Nanobody design against a Zetaproteobacteria toxin

The target was a toxin from Zetaproteobacteria, or possibly one domain of it. The site lay mostly on helices, with a neighbouring stretch of strand, and mixed hydrophobic side chains with charged ones. All structures and binding outcomes described here were computed, not measured.

Target sequence: MNSFKLTAEAKTSLTNIARYTEQTWGKKQRNAYLKQLDDCFHLLGKHPTQGKERPEINPSLRSFAVGKHVVFYSEKPNMVIIVNILHQRMDFETKLSIIK

Starting nanobody sequence: QVQLVESGGGLVQPGGSLRLSCAASGFTVSDYAMAWFRQAPGKEREGVSWLSALIDLATYVDSVKDRFTISRHNANNTVYLQMNMLKPEDTAIYYCAAVRSSLGAERASEFAYWGQGTQVTVSS

This is the structural model for those sequences.
């Protein structure tokens, strides 16, 4: 049983983060940063209430900061759904209401 | 119990193609970083191709770039390595490897599970 799953939007965001990190800092730093994000997903899957509630965006949405990004997720009965992963400087309400 | 079983190796002429399969049991391949390594006689095992967990981030060692393609097929829990334009220097035992939920695994020491290998021989 998986404790978390990523939406298509979250997978696209994660892929873009990996490409950007590799281009900017190289493969070793990309791998370290991706490991950070991966650890966060597992943490949220085990402890879904760790993140901050985001009712201003959606009543069921929570967020958790990792490095330069914020992981947005929602809870399901036996898992969390990673809705998206956005850079901390992005407009979260615009990005999340459009991506959905 | 986790198991990885490679198949699809064999003898092929230079310029030929082979498709290697890595059938996984005991885990879901999309939750694991998957990789192909190879070991030629008298050489250290080297990474060939990597597929990250969770996303389809594929990478390749320079010597096989544009000739080899790694892919994941979730319906049969299998990872493939399509090898085209094979050269004699591609001759090696090819190993499938896996590690849970790693987005950045690259070195052999980072992989927890290994298959027994499949021989690829490229000669005229």
């Amino acid at each position: 049983m998986n404790s978390f799953k990523l939406t298509a939007e979250a997978k696209t965001s994660l892929t873009n983060i990996a490409r950007y990190t590799e281009q900017t800092w190289g493969k070793k730093q990309r791998n370290a940063y991706l490991k950070q994000l991966d650890d966060c997903f597992h943490l949220l899957g085990k402890h879904p209430t760790q993140g901050k509630e985001r009712p201003e965006i959606n009543p069921s949405l929570r967020s958790f900061a990792v490095g330069k990004h914020v992981v947005f997720y929602s809870e399901k009965p036996n898992m969390v759904i990673i809705v998206n992963i956005l850079h901390q400087r992005m407009d979260f309400e615009t990005k999340l209401s459009i991506i959905k | 119990q986790v198991q990885l079983v490679e198949s699809g190796g064999g003898l092929v002429q230079p310029g030929g193609s082979l498709r290697l399969s890595c059938a996984a049991s005991g885990f879901t391949v999309s939750d694991y970083a998957m990789a192909w390594f190879r070991q030629a006689p008298g050489k250290e095992r080297e990474g060939v191709s990597w597929l990250s967990a969770l996303i389809d981030l594929a990478t390749y060692v320079d010597s096989v770039k544009d000739r080899f393609t790694i892919s994941r097929h979730n319906a049969n829990n299998t990872v493939y390595l399509q090898m085209n334009m094979l050269k004699p220097e591609d001759t090696a035992i090819y190993y499938c490897a896996a590690v849970r939920s790693s987005l950045g695994a690259e070195r052999a020491s980072e992989f927890a599970y290994w298959g027994q290998g499949t021989q690829v021989t490229v000669s005229s």

Residues are numbered sequentially along each chain, not by an antibody scheme. In the starting model, the nanobody's CDR2 loop set Leu54 against the target's Phe4 and Ile55 against its Leu14, while Leu103 in CDR3 rested on the target's Leu14, Leu34 and Asp38. Every change was made in the nanobody, and each trial was compared with the parent, the best design up to that point.

The first trial, I55H/S102L/E106D, was predicted to bind worse. In the parent, Ile55 lay on the target's Leu14, while Ser102 and Glu106 in CDR3 only grazed its Asp38 and Asn31. The variant could not be placed with confidence. A polar histidine may have suited the leucine poorly, but the three changes could not be separated.

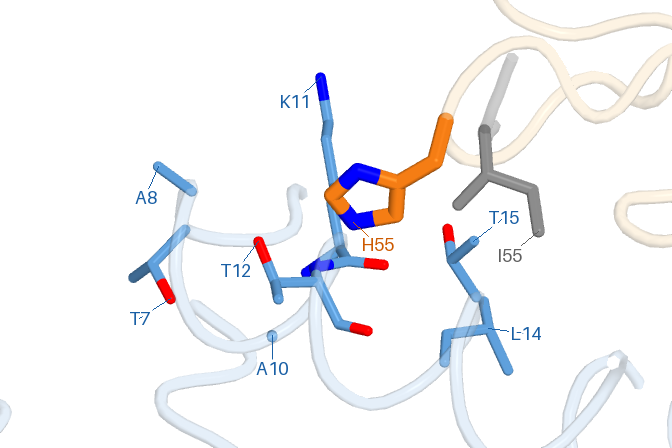
I55H laid onto the parent's pose near target Lys11, Leu14 and Thr15, with the old side chain gray, the new one orange and target residues blue. Dashes in these pictures mark polar contacts in a single prediction; only those that persist from model to model count as bonds in the text.

I55M alone also gave a predicted loss, with no reliable pose. Methionine is hydrophobic like isoleucine, but longer, unbranched and more flexible. The contact with the target's Leu14 therefore seemed to depend on shape as well as hydrophobicity.

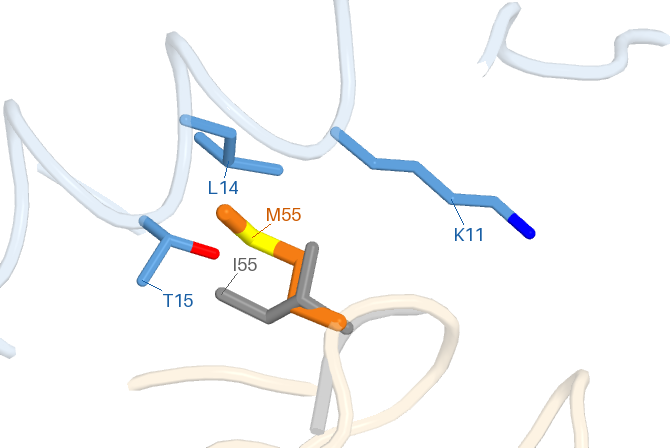
I55M superimposed on the parent's pose beside target Lys11, Leu14 and Thr15.

With L54V, predicted affinity was lower. Leu54 had leaned on the target's Phe4, and the valine variant found no convincing placement. Valine is one carbon shorter and may have failed to reach the ring.

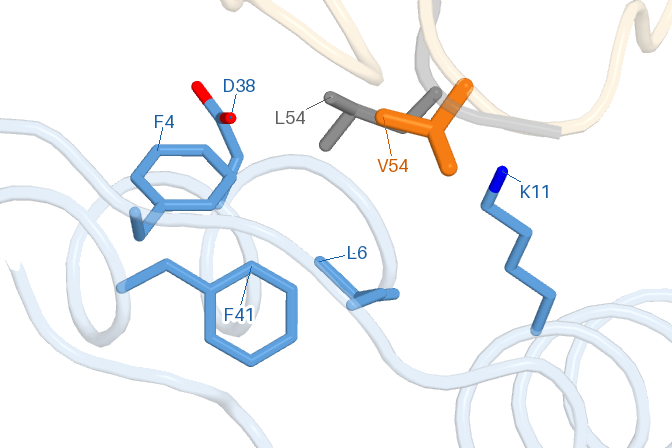
L54V with target Phe4, Leu6 and Phe41.

L54F/T59Q/S102R was predicted to bind better and became the parent. Phe54 covered the target's Leu6 as well as Phe4. In CDR2, Thr59 had only brushed the target's Arg30, whereas Gln59 hydrogen-bonded to Arg30 and Asn31. Arg102 formed salt bridges with the target's Asp38 and Asp39 and lay against His42, although it also approached the like-charged Lys35. The Leu103 backbone gained a hydrogen bond to Asp38. Broader hydrophobic cover and charge pairing were both plausible contributors.

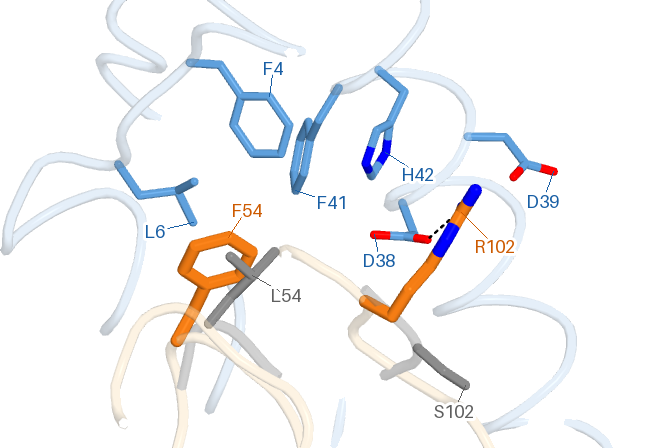
L54F and S102R with target Phe4, Leu6, Asp38, Asp39 and His42.

F54V/I55W/Q59E brought a large predicted loss, and its pose was uncertain. It removed the ring that covered the target's Phe4 and Leu6, put a bulky tryptophan where Ile55 had fitted against Lys11, Leu14 and Thr15, and replaced the glutamine bonded to Arg30 and Asn31. Valine at 54 had already fared poorly alone, though any of these changes could have contributed.

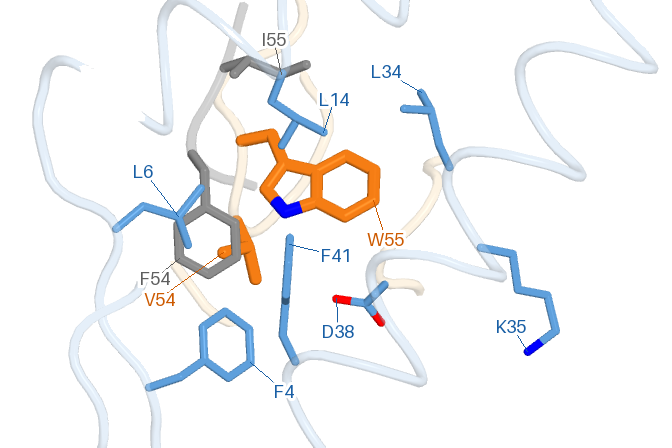
I55W and F54V among target Phe4, Leu6, Leu14 and Leu34.

I55V/S101N/R102K came out behind in the prediction. Val55 kept the target's Leu14 and Thr15 but lost Lys11, which formed a salt bridge with the nanobody's Asp31. In CDR3, Asn101 still touched the target's Phe4 and bonded to its backbone, but lacked the backbone hydrogen bond that Ser101 had made to His42. Lys102 hardly reached Asp38 or His42. Despite its positive charge, it reproduced neither salt bridge, suggesting that arginine's broad, flat tip mattered.

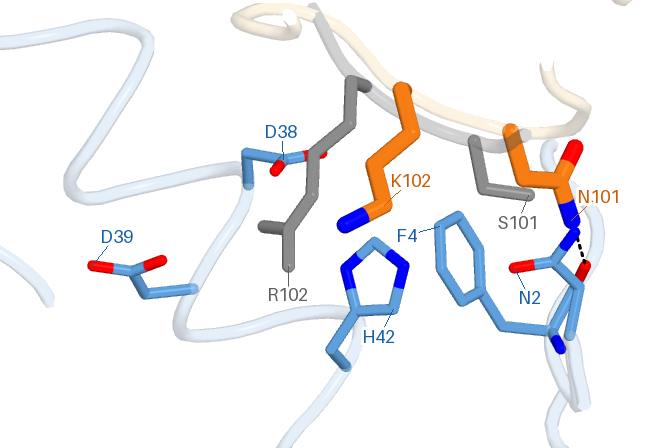
S101N and R102K near target Phe4, Asp38, Asp39 and His42.

L57A/R102N was predicted to bind more weakly. Leu57 in CDR2 had rested on the target's Arg30, while alanine only skimmed Arg30 and Leu34. The short, neutral Asn102 gave up both salt bridges and the His42 contact. The nanobody's Ile55 gained the target's Leu34, its Ala58 backbone bonded to Arg30, and its Lys65 no longer sat near the like-charged Lys27, but these apparently did not compensate.

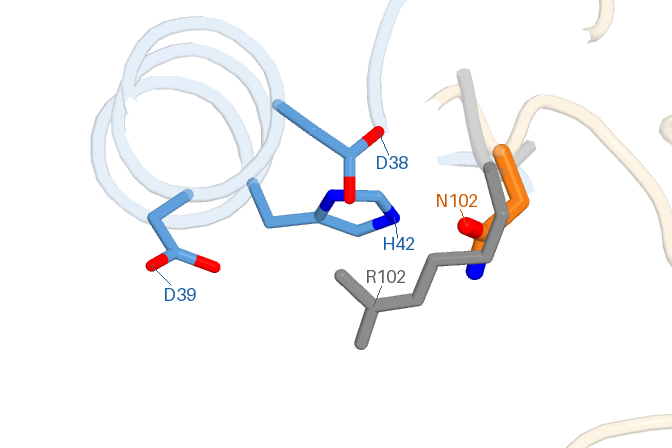
R102N with target Asp38, Asp39 and His42.

Predicted affinity was far lower for F54N/S101E, which yielded no dependable pose. Both changes affected residues lying on the target's Phe4, and Ser101 had also bonded to His42 through its backbone. An amide and a carboxylate were probably poor partners for that hydrophobic patch.

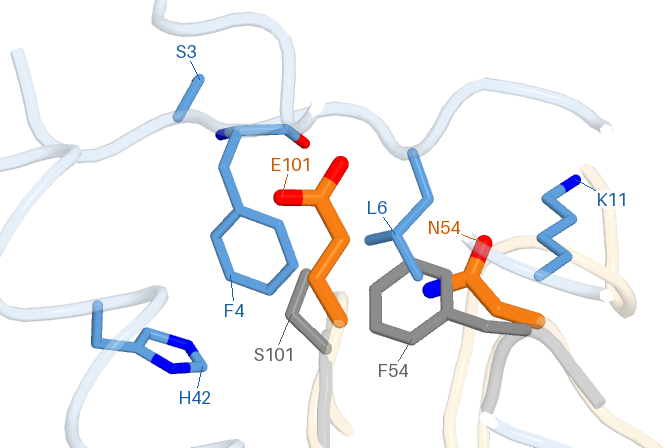
S101E and F54N beside target Phe4, Leu6 and His42.

Q59W/A112D gave a predicted gain and was carried forward. Trp59 exchanged glutamine's hydrogen bonds for packing on the target's Lys27 and Asn31, as a broad ring can do along a lysine's carbon chain. Position 112 in CDR3 had no lasting target contact before or after. Elsewhere in that loop, the Gly104 backbone bonded to the target's Asp38, and Glu110 formed a salt bridge with its Lys35. Which change was responsible remained open.

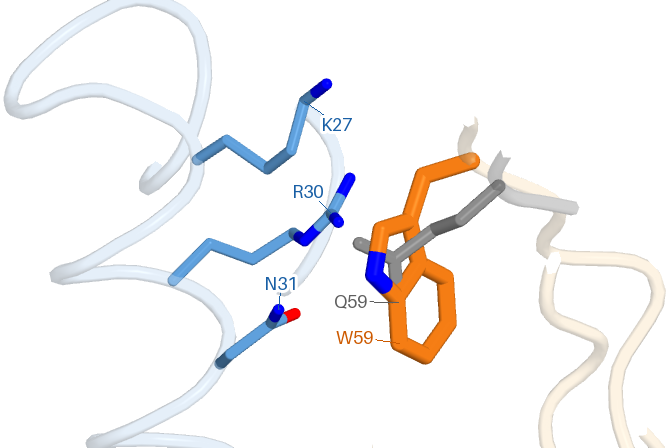
Q59W with target Lys27, Arg30 and Asn31.

G104T/S109D left predicted affinity about the same, so the parent was kept. Thr104 traded glycine's backbone bond to the target's Asp38 for packing on Asn31 and Leu34. Position 109 in CDR3 still made no steady contact, and the bridge from Glu110 to the target's Lys35 disappeared. The gains and losses may have cancelled.

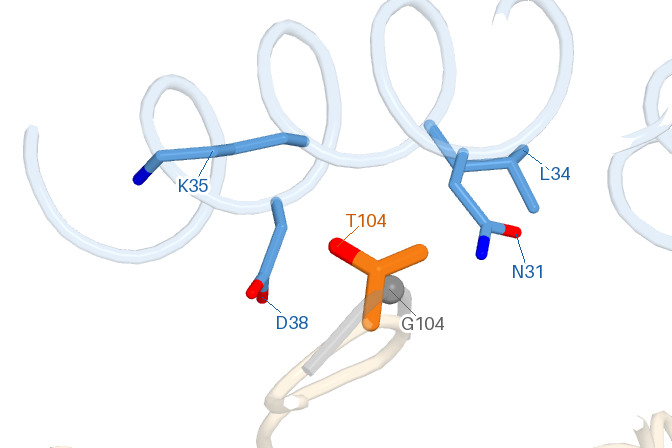
G104T near target Asn31, Leu34, Lys35 and Asp38.

F54S/L57I/G104V was predicted to bind worse. Ile57 preserved leucine's contacts with the target's Ala18 and Arg30, and Val104 replaced the backbone bond to Asp38 with packing on Asn31, Leu34 and Lys35. Ser54 left Phe4 and made only glancing contact with Leu6 and Lys11. Since a similar trade at 104 had been tolerated, the missing ring was the likeliest cause.

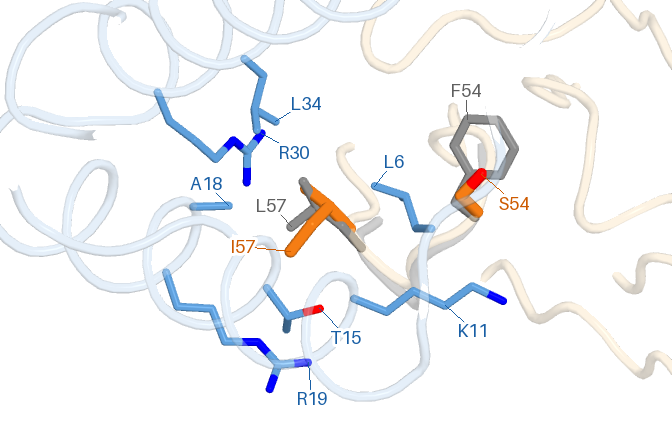
L57I and F54S with target Leu6, Lys11, Ala18 and Arg30.

L57D/W59D/R100M fell far behind in the prediction. Asp57 formed a salt bridge with the target's Arg30, but lost leucine's packing and sat near the negative Glu22. Asp59 paired with the target's Lys27 but gave up Asn31. In CDR3, Arg100 had lain on the target's Met1, whereas Met100 scarcely touched His42. Contacts from Ile55 to Lys11 and from Gly104 to Asp38 also vanished. New salt bridges were evidently no guarantee of a predicted gain.

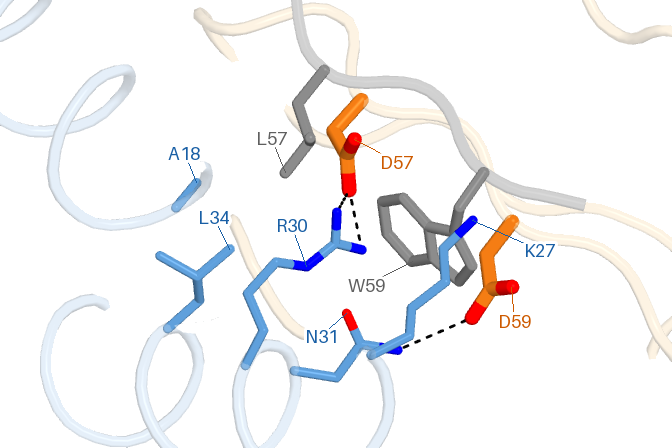
L57D and W59D near target Ala18, Lys27, Arg30 and Asn31.

W59Q/S101T/G104N was predicted to bind much more weakly. Gln59 replaced tryptophan's packing with a hydrogen bond to the target's Asn31. Thr101 stayed on the target's Phe4 and added a backbone bond to His42. Asn104 bonded to the Asn31 backbone in place of glycine's bond to Asp38, and Glu110 lost the target's Lys35. These modest shifts did not explain so large a drop.

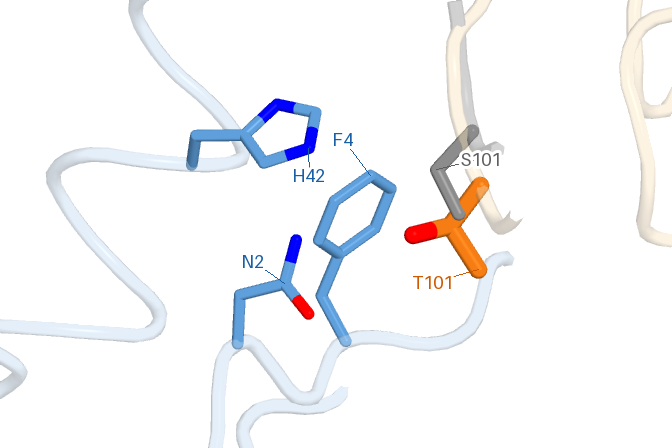
S101T with target Asn2, Phe4 and His42.

S52D/L57P/W59Q came out ahead in the prediction and became the parent. Ser52 in CDR2 had made no steady contact, but Asp52 formed a salt bridge with the target's Arg30. Pro57 packed on Thr15 and Arg19, where leucine had used Ala18 and Arg30, and its rigid ring may have steadied the loop. Gln59 left Asn31, bonded to the target's Glu22 and lay along Lys27 and Arg30.

The nanobody's Leu103 also reached the target's Phe41 but lost its backbone bond to Asp38, while Ile55 lost Lys11 and Arg102 lost Asp39. W59Q had now appeared in both a predicted loss and a predicted gain, a reminder that a combined result cannot be assigned to one member.

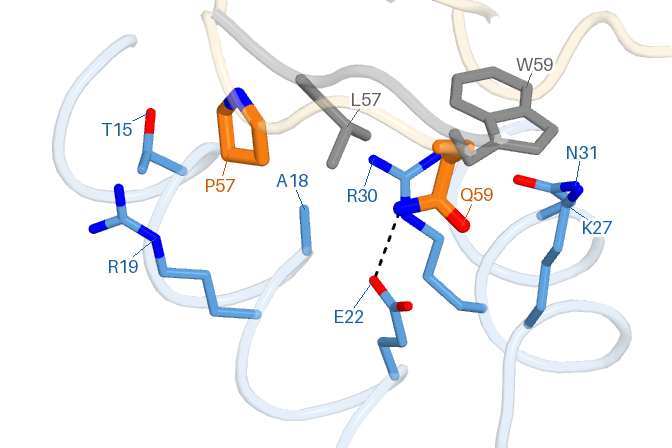
W59Q and L57P with target Thr15, Arg19, Glu22, Lys27 and Arg30.

I55W/R100L/L103A produced a large predicted loss and no trustworthy pose. Ile55 had lain on the target's Leu14 and Thr15, Arg100 on Met1, and Leu103 across Leu14, Leu34, Asp38 and Phe41. Tryptophan may have crowded this hydrophobic centre, while alanine probably left part of it unfilled.

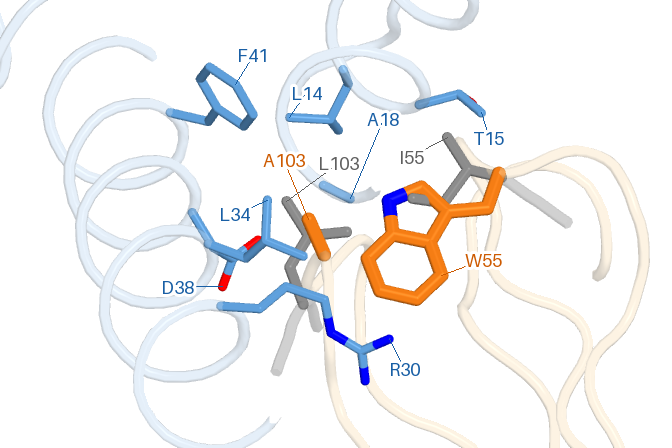
I55W and L103A among target Leu14, Thr15, Leu34 and Phe41.

Q59T was predicted to bind more tightly and was kept, restoring the starting residue. Threonine retained the packing on the target's Lys27 and Arg30 without the hydrogen bond to Glu22. The nanobody's Tyr60 lost a backbone bond to Lys27, but Glu106 gained a salt bridge with that lysine, and the Leu103 backbone regained Asp38. In this remodelled loop, the smaller side chain may have let CDR3 settle more favorably.

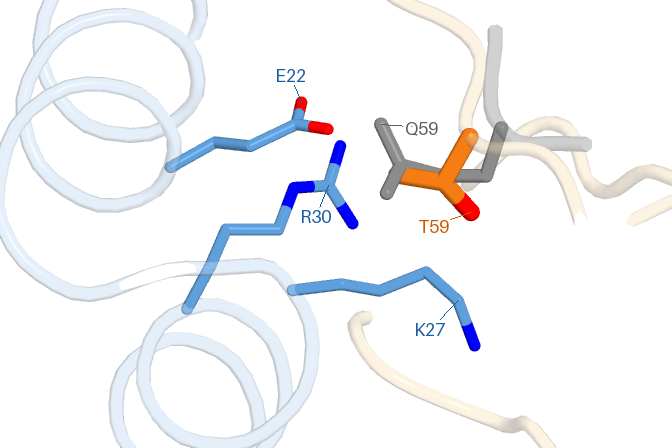
Q59T beside target Glu22, Lys27 and Arg30.

With R102G, predicted affinity was lower. Glycine gave up the salt bridge to the target's Asp38 and the packing on His42, and the neighbouring Leu103 lost its backbone bond. New hydrogen bonds from Arg100 to the target's Met1 backbone and from Ser101 to His42 did not make up for this. As a single change, it showed directly that the prediction favored arginine over glycine here.

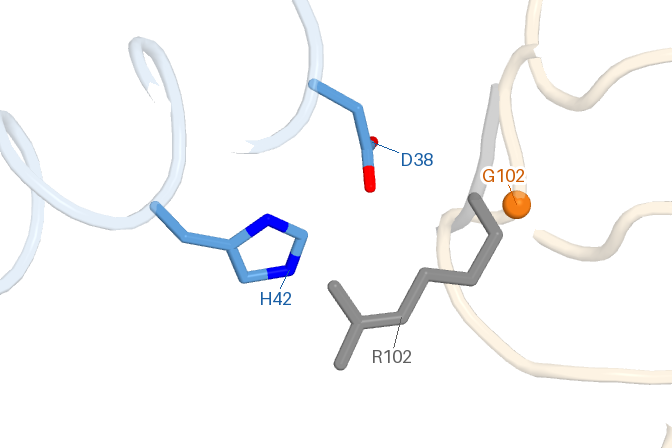
R102G with target Asp38 and His42.

F54V/P57L/L103K was predicted to bind far worse, and its position on the target was unresolved. It shrank the side chain covering the target's Phe4 and Leu6, removed the proline from Thr15 and Arg19, and put a charge where Leu103 had met Leu14, Leu34 and Phe41. Burying lysine there would probably be costly, even with the target's Asp38 nearby.

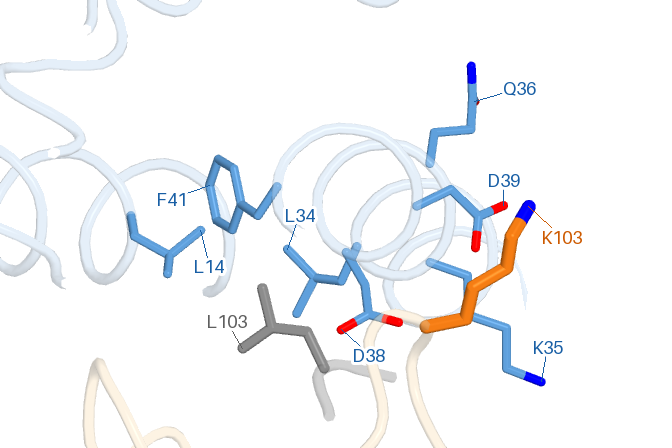
L103K laid onto the parent's pose near target Leu14, Leu34, Asp38 and Phe41.

A58K/G104F/A105N came out far behind in the prediction, with no credible pose. The original residues had made only light contact: Ala58 in CDR2 with the target's Glu22, Gly104 with Asn31, Leu34 and Lys35, and Ala105 in CDR3 with Lys35. All three replacements were larger and may have lacked room.

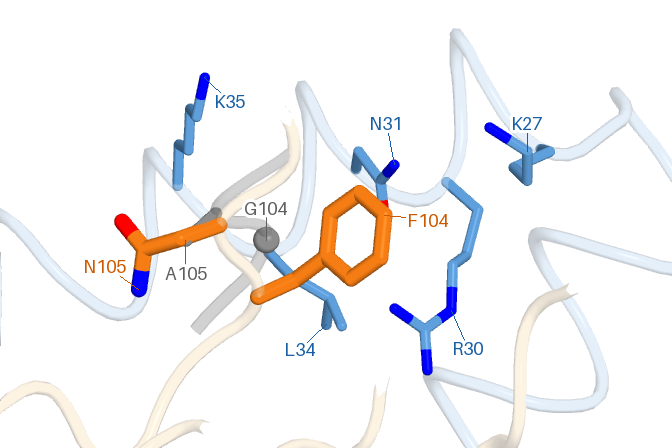
G104F and A105N superimposed on the parent's pose near target Asn31, Leu34 and Lys35.

The best design overall was the one produced by Q59T, which differed from the start by S52D/L54F/L57P/S102R/A112D. It was predicted to bind far better than the starting nanobody, and its interface was modelled with confidence.

Final nanobody sequence: QVQLVESGGGLVQPGGSLRLSCAASGFTVSDYAMAWFRQAPGKEREGVSWLDAFIDPATYVDSVKDRFTISRHNANNTVYLQMNMLKPEDTAIYYCAAVRSRLGAERASEFDYWGQGTQVTVSS

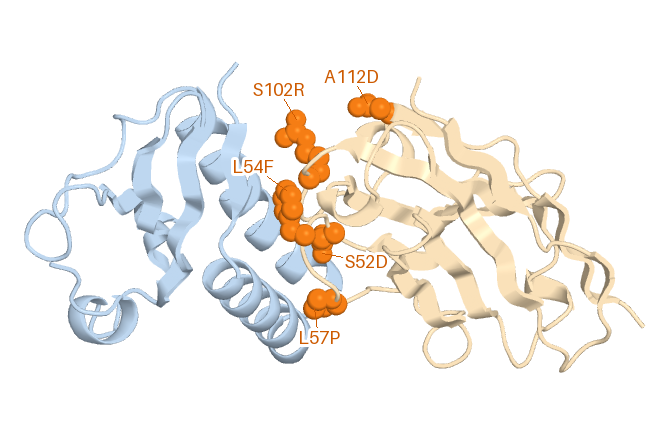
The final complex, with the target pale blue, the nanobody pale orange and side chains that differ from the start shown as orange spheres.

The predictions favored a closely fitted hydrophobic centre: a large side chain, Phe54, on the target's Phe4 and Leu6, a branched Ile55 on Leu14 and Thr15, and Leu103 across Leu14, Leu34 and Phe41. Around it, they favored complementary charges, with Arg102 on the target's Asp38 and His42, and Asp52, Glu106 and Glu110 facing its Arg30, Lys27 and Lys35. Compact Pro57 and Thr59 completed the CDR2 surface, while the backbones of Ser101 and Leu103 bonded to the target's His42 and Asp38. The separate contributions of Asp52, Pro57 and Asp112 remained unknown.

The predictions disfavored small or polar residues at 54, every replacement tried for Ile55 or Leu103, and the loss of Arg102. Aspartates at 57 and 59 and bulk around 104 also accompanied predicted losses, though much of this evidence came from combined changes. Overall, they favored preserving the hydrophobic fit and adding charge pairs only where these left that packing intact.